Tuning a nanobody against an Apple domain of plasma kallikrein

A tyrosine in a helical segment stands out at this site on an Apple domain of bovine plasma kallikrein, with a glutamate beside it and loop phenylalanines nearby.

The target sequence is: CHRSIYKGIDMRGVNFNASKVRSAKECQERCTNNIHCQFFTYATKTFFSAEYRNTCLLKRSPQGTPTRIKVLSDVESGFSLKAC

The starting nanobody is: QVQLVESGGGLVQAGGSLRLSCAASGFAVNLNFMAWYRQAPGKQRELVAAIGPLGSTNYADFVKGRFTISRGNAKNTVYLQMNSLSVEDTAVYYCATSDIPTWGKDADYWGQGTQVTVSS

Predicted complex (target, then binder):
């Protein structure tokens, strides 16, 4: 069970849902409440691309975990809490 | 399951046109960056075109307005319309995807490829 939210870390996978939220914690709640979501990345209000600011990206991958972990400014990533 | 399946390749005479399709499953094409790459024998794989989630496009310089990337969200499919083809366009064409803006620099998932052969 991984409750932490990691700043500056992009957890790579495929996006299947996008929505505007106010925080990474809210994004984690949406991921936890979505049966298909395994992990998420939240782009903060300072993200360089204006179209993604305040965006919660719900993700999955064939392995159930991120395919890669990458450093990326102004994003925060974490896991679904369904298994907690 | 994440899957990308290319189709529409084949043999075409120089000056002709082809339309490639990339059917995606397991994710939404309109929520990910989608790209076409190509690889000719003995050469490195190179970006041809990319389309972002909001529809912004990026093309390699060698395209010179001849190719157009687009998507059909209802069919969850990405297209590459190729016009004015020349023998230099002969290659295997791959569909690829990534989840955050890479503009063709970095892709996480790849299709199997479809052969395009342009005869003189």
């Amino acid at each position: 069970c991984h409750r932490s939210i990691y700043k500056g870390i992009d957890m790579r996978g495929v996006n299947f849902n996008a929505s505007k939220v106010r925080s990474a914690k809210e994004c984690q709640e949406r991921c936890t409440n979505n049966i298909h979501c395994q992990f998420f990345t939240y782009a903060t209000k300072t993200f360089f691309s204006a179209e993604y600011r305040n965006t919660c990206l719900l993700k999955r991958s064939p392995q159930g975990t991120p395919t890669r972990i990458k450093v990326l400014s102004d994003v925060e990533s974490g896991f679904s809490l369904k298994a907690c | 399951q994440v899957q990308l399946v290319e189709s529409g390749g084949g043999l075409v005479q120089a000056g002709g046109s082809l339309r490639l399709s990339c059917a995606a499953s397991g994710f939404a094409v309109n929520l990910n960056f989608m790209a076409w790459y190509r690889q000719a024998p003995g050469k490195q794989r190179e970006l041809v075109a990319a389309i972002g989630p909001l529809g912004s496009t990026n093309y390699a310089d060698f395209v010179k307005g001849r190719f157009t990337i687009s998507r059909g969200n209802a069919k969850n499919t990405v297209y590459l319309q190729m016009n004015s083809l020349s023998v230099e366009d002969t290659a295997v064409y791959y569909c690829a995807t990534s989840d955050i803006p890479t503009w063709g620099k970095d892709a996480d998932y790849w299709g199997q490829g479809t052969q395009v052969t342009v005869s003189s």

Numbering runs sequentially along each chain, not by an antibody scheme. All structures and outcomes come from comparing computed models, and none is measured.

The tyrosine, target Tyr52, initially meets all three of the binder's variable loops (CDRs). CDR1 also lies along target Val14, Asn15 and Phe16, while aspartates in CDR3 pair with target Arg12, Lys59, Arg68 and Lys70. Each variant is made from the working design, the best one so far.

1. A28I/S56G changes CDR1 Ala28, which grazes target Asn15, and CDR2 Ser56, which has no consistent contact. Per the model, the pair probably impairs recognition of the target. The variant cannot be placed reliably, so contacts do not explain the loss, and neither mutation can be singled out. The starting design stays.

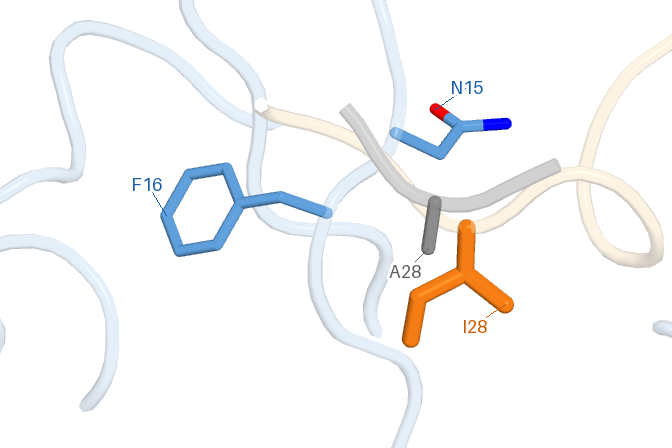
A28I near target Asn15 and Phe16, with the old side chain gray, the new one orange and target residues blue. Only one of the repeated predictions is pictured each time, with dashes for its possible hydrogen bonds; only those that persist from model to model count as bonds in the text.

2. F33I/D99Q replaces CDR1 Phe33, which rests against target Tyr52, and CDR3 Asp99. The aspartate sits near the like-charged target Asp10, forms salt bridges with Arg12 and Lys59, and hydrogen-bonds to Gly13 and Asn15. According to the prediction, this variant binds worse than the working design, and it is dropped. Its placement is uncertain, and losing either the aromatic ring or the aspartate could be responsible.

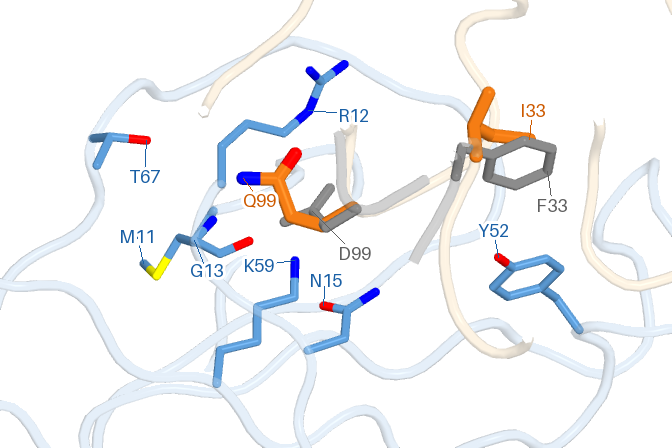
F33I/D99Q with target Arg12, Asn15, Tyr52 and Lys59.

3. D99Q alone changes the same partner of target Arg12 and Lys59 while keeping binder Phe33. It is predicted to leave the nanobody less able to bind, and is discarded. Again no dependable arrangement emerges, but this mutation suffices for a loss. Glutamine is both longer than aspartate and uncharged, so either property might matter.

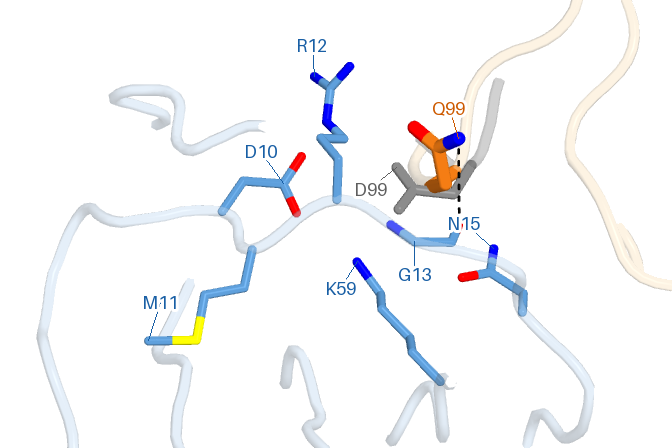
D99Q among target Asp10, Arg12, Gly13, Asn15 and Lys59.

4. W103R/K105L alters CDR3 Trp103 and Lys105, neither in lasting contact with the target. The calculations indicate that the pair favors complex formation, and it enters the working design. Binder Arg103 now lies against target Phe48, while Leu105 stays unengaged. Elsewhere, binder Ile100 trades target Leu72 for Tyr52, and the binder's Leu54 backbone hydrogen-bonds to target Glu51. Arginine's flat, charged tip suits an aromatic ring, which may help, though the mutations are not tested separately.

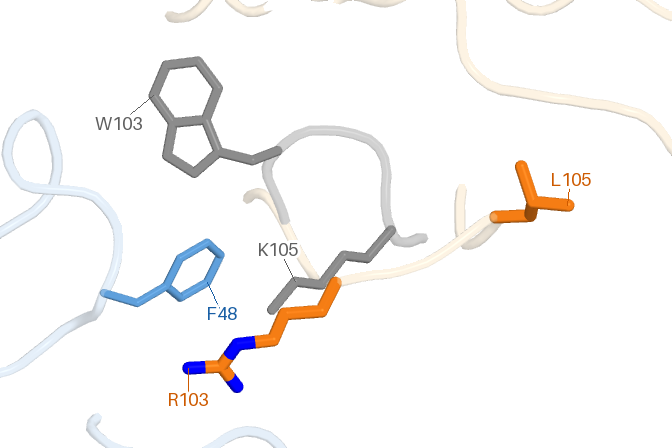
W103R/K105L and target Phe48, with the old binder laid onto the new pose.

5. G52N adds a side chain to CDR2 Gly52, which only brushes target Glu51 and Tyr52. Relative to the working design, it is expected to bind worse, and is set aside. Binder Asn52 finds no stable partner, Pro53 leaves target Tyr52, and binder Leu54 loses its hydrogen bond to target Glu51. The loop may need glycine's small size or backbone freedom to approach the helix.

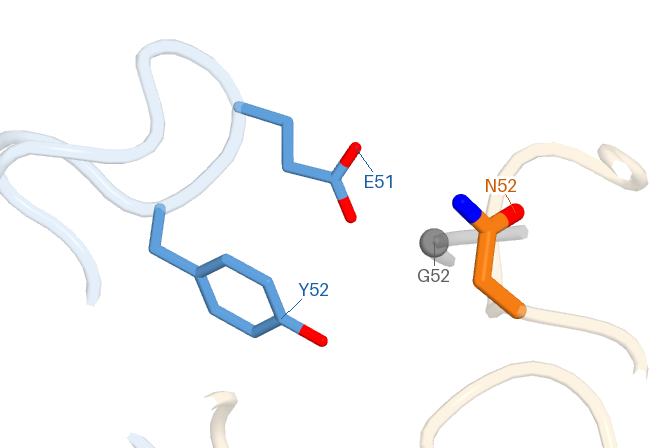
G52N beside target Glu51 and Tyr52.

6. D99Y/D106E changes CDR3 Asp99, paired with target Arg12 and Lys59, and CDR3 Asp106, paired with target Arg12, Arg68 and Lys70. Per the model, this probably impairs recognition, so both aspartates stay. Binder Tyr99 lies along target Arg12, Gly13 and Val14 but cannot form salt bridges, and binder Glu106 retains only target Lys70. A thinner charge network or added bulk could explain the loss.

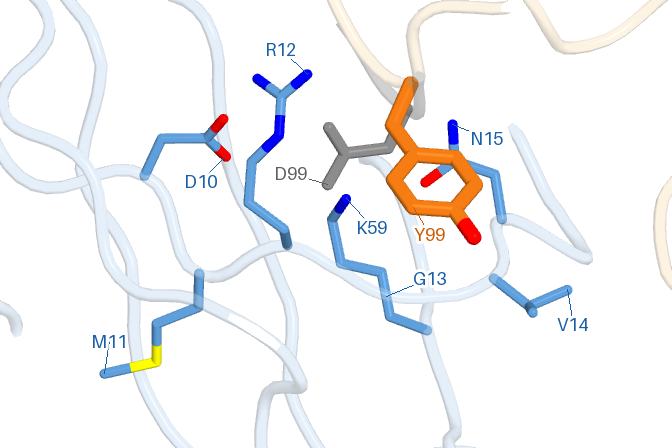
D99Y with target Arg12, Gly13, Val14 and Lys59.

7. P101W replaces CDR3 Pro101, which sits against target Phe47, Phe48 and Tyr52. According to the prediction, the variant binds better, and it becomes the working design. The binder shifts, and its Trp101 contacts target Phe47, Tyr52, Leu57 and Leu72 while hydrogen-bonding to Asp10. Binder Ala28 gains a backbone hydrogen bond with target Asn15, although binder Asp99 loses its salt bridge to target Arg12. The broad indole ring plausibly covers this hydrophobic patch more fully than proline.

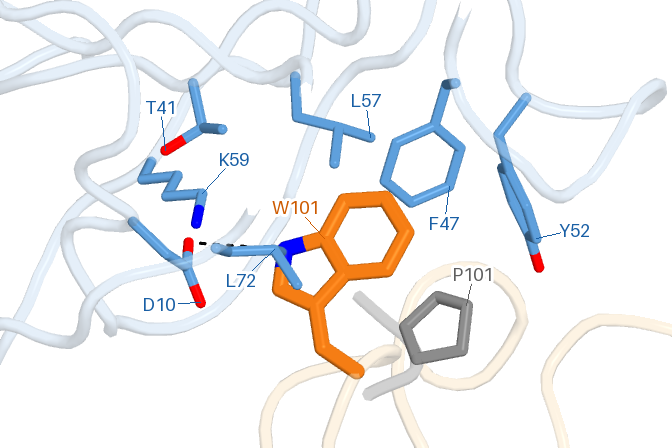
P101W among target Asp10, Phe47, Tyr52, Leu57 and Leu72.

8. D99S/W101P shortens binder Asp99, now bonded to target Gly13, Asn15 and Lys59, and removes binder Trp101 from the hydrophobic patch. The nanobody is predicted to be about as able to bind as before, so the working design stands. In a shifted pose, binder Ser99 hydrogen-bonds to target Lys59 and Asn15, and binder Pro101 touches target Phe48 and Tyr52. Since proline alone fares worse than tryptophan, serine may be compensating. Position 99 then seems to need a small polar residue more than a charge.

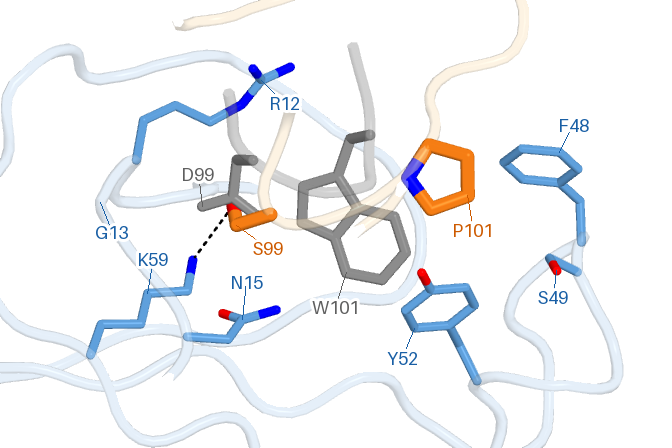
D99S/W101P with target Asn15, Phe48, Tyr52 and Lys59.

9. I100M exchanges CDR3 Ile100, nestled against target Tyr52 and Leu57, for an unbranched side chain. Relative to the working design, predicted binding is about the same, and isoleucine stays. Binder Met100 touches the same residues, while polar contacts elsewhere come and go. Either medium-sized hydrophobic residue apparently fills this space.

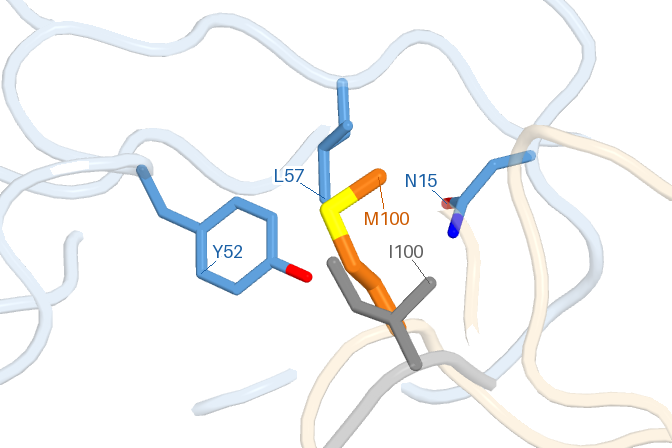
I100M beside target Tyr52 and Leu57.

10. F27Y/N32M alters CDR1, where Phe27 leans on target Val14 and binder Asn32 hydrogen-bonds to the backbone and side chain of target Asn15. Per the model, the pair probably impairs recognition severely, and it is rejected. Binder Tyr27 keeps the valine contact, whereas Met32 touches target Val14 and Asn15 without hydrogen bonds. Losing those bonds is the likelier cause, though the added tyrosine hydroxyl could contribute.

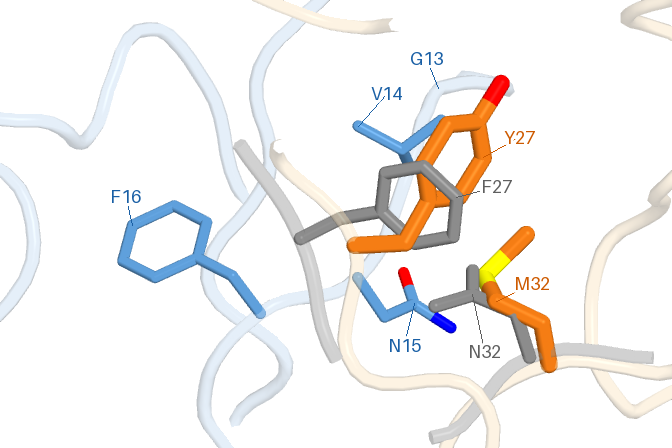
F27Y/N32M along target Val14, Asn15 and Phe16.

11. A28T/W101P changes binder Ala28, whose backbone bonds to that of target Asn15, and binder Trp101, which spans target Asp10 and the hydrophobic patch. According to the prediction, the variant binds worse, and it is not kept. The binder moves, Thr28 has no persistent contact, and Pro101 meets target Phe47, Phe48 and Tyr52 without reaching the leucines. This fits the earlier advantage of tryptophan, although threonine may share the blame.

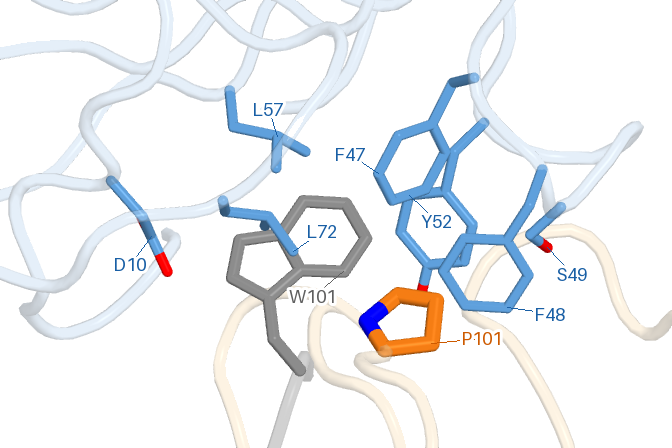
W101P with target Phe47, Phe48, Tyr52, Leu57 and Leu72.

12. P53I/L54F replaces CDR2 Pro53, which skims target Tyr52, and CDR2 Leu54, which contacts target Glu51. The pair is predicted to leave the nanobody far better able to bind, and is carried forward. In a new pose, the backbone of binder residues 53 to 56 hydrogen-bonds to target Glu51. Binder Ile53 also bonds to and rests against target Tyr52, and binder Phe54 reaches target Lys20 and Thr55, while some CDR1 contacts lapse. Removing proline frees a backbone NH and phenylalanine adds surface, so both may help seat the loop.

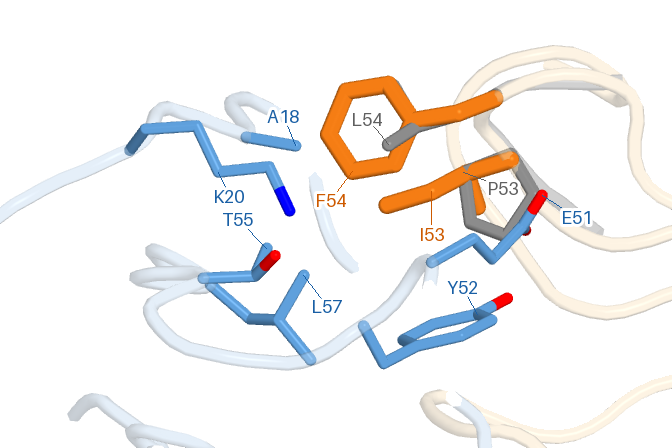
P53I/L54F with target Lys20, Glu51, Tyr52 and Thr55, the old binder laid onto the new pose.

13. G55Y/T102Y enlarges CDR2 Gly55, backbone-bonded to target Glu51, and CDR3 Thr102, in glancing contact with target Arg12. The calculations indicate a roughly neutral effect on complex formation, so neither mutation is adopted. Binder Tyr55 keeps the backbone bond, and Tyr102 hydrogen-bonds to target Asp10 and touches Arg12, Lys70 and Leu72. The contacts do not explain why this added surface brings no gain.

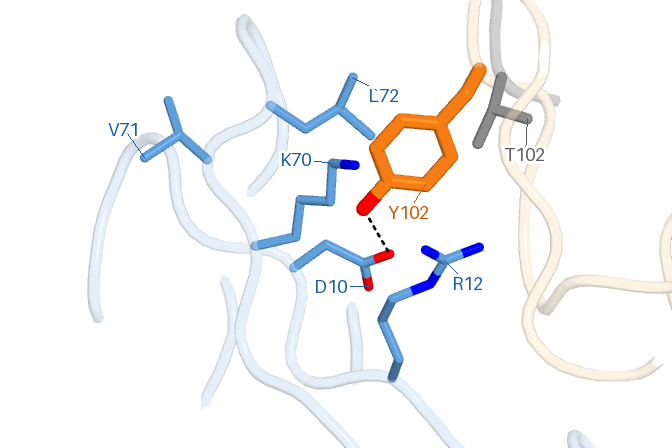
T102Y among target Asp10, Arg12, Lys70 and Leu72.

14. S56R/D106W replaces CDR2 Ser56, hydrogen-bonded to target Glu51, and CDR3 Asp106, salt-bridged to target Arg12 and Lys70. Relative to the working design, the variant is expected to bind worse, and is dropped. Binder Arg56 keeps the backbone bond but lacks serine's side-chain bond, and Trp106 scarcely reaches target Lys70. Other salt bridges to target Arg12 and Arg68 also disappear, suggesting poorer charge pairing as one cause.

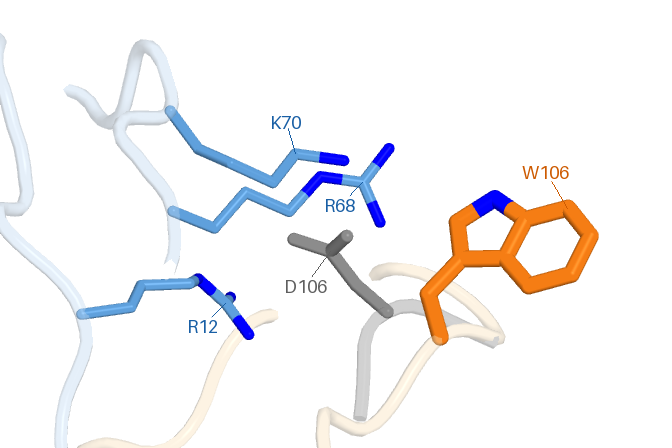
D106W near target Arg12, Arg68 and Lys70.

15. F54K/D108Y changes CDR2 Phe54, which covers target Lys20, Glu51 and Thr55, and CDR3 Asp108, paired with target Arg12 and Arg68. Per the model, recognition probably suffers greatly, and the working design is retained. Binder Lys54 gains a salt bridge to target Glu51, but the pose shifts and binder Ile53 and Gly55 lose their backbone bonds to the helix. Binder Tyr108 contacts target Gly13, Thr67 and Arg68 without charge pairing. Disruption in either loop could account for the decline.

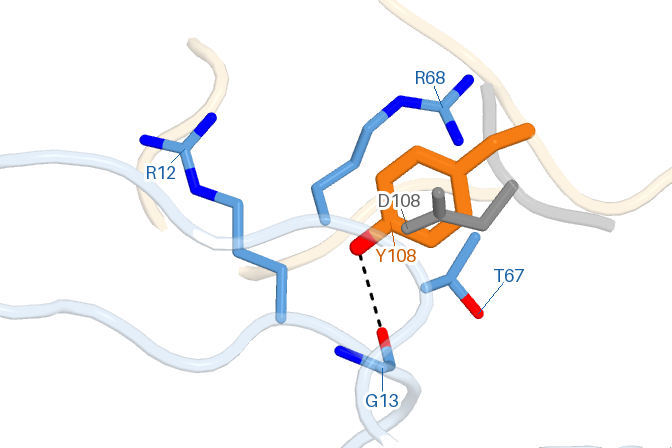
D108Y with target Arg12, Gly13, Thr67 and Arg68, the old binder laid onto the new pose.

The best design overall is variant 12, which carries P53I/L54F/P101W/W103R/K105L. Its interface is modelled with confidence, and it is predicted to bind far better than the start.

Its sequence is: QVQLVESGGGLVQAGGSLRLSCAASGFAVNLNFMAWYRQAPGKQRELVAAIGIFGSTNYADFVKGRFTISRGNAKNTVYLQMNSLSVEDTAVYYCATSDIWTRGLDADYWGQGTQVTVSS

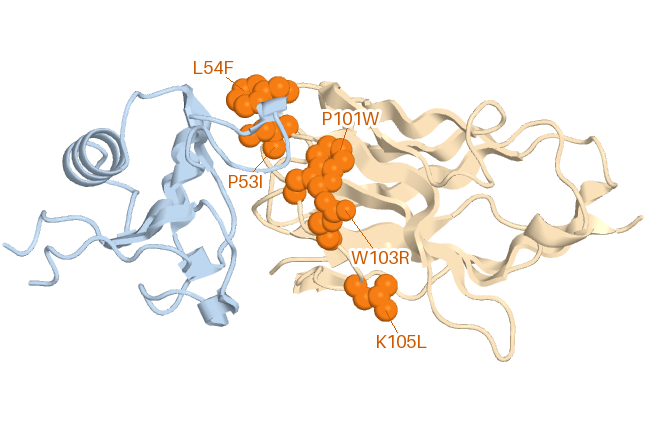
The final complex, with the target pale blue, the binder pale orange and side chains that differ from the start as orange spheres.

The predictions favor a CDR2 whose backbone hydrogen-bonds to target Glu51 and Tyr52, with glycine at binder position 52 and hydrophobic Ile53 and Phe54, which are supported as a pair. In CDR3 they favor a medium hydrophobic residue at 100 and tryptophan at 101, which finally sits against target Phe48, Ser49 and Tyr52. Binder Arg103, introduced with Leu105, also meets target Phe48.

The polar side of the site appears to want short side chains: binder Asn32 to hydrogen-bond with target Asn15, aspartate or perhaps serine at 99 near target Lys59, and aspartates at 106 and 108 facing target Arg12, Arg68 and Lys70. The models argue against asparagine at binder position 52 and larger residues at 99. Less directly, since the evidence comes from paired mutations, they also discourage giving up the hydrogen bonds at 32 or trading the CDR3 aspartates for aromatic rings.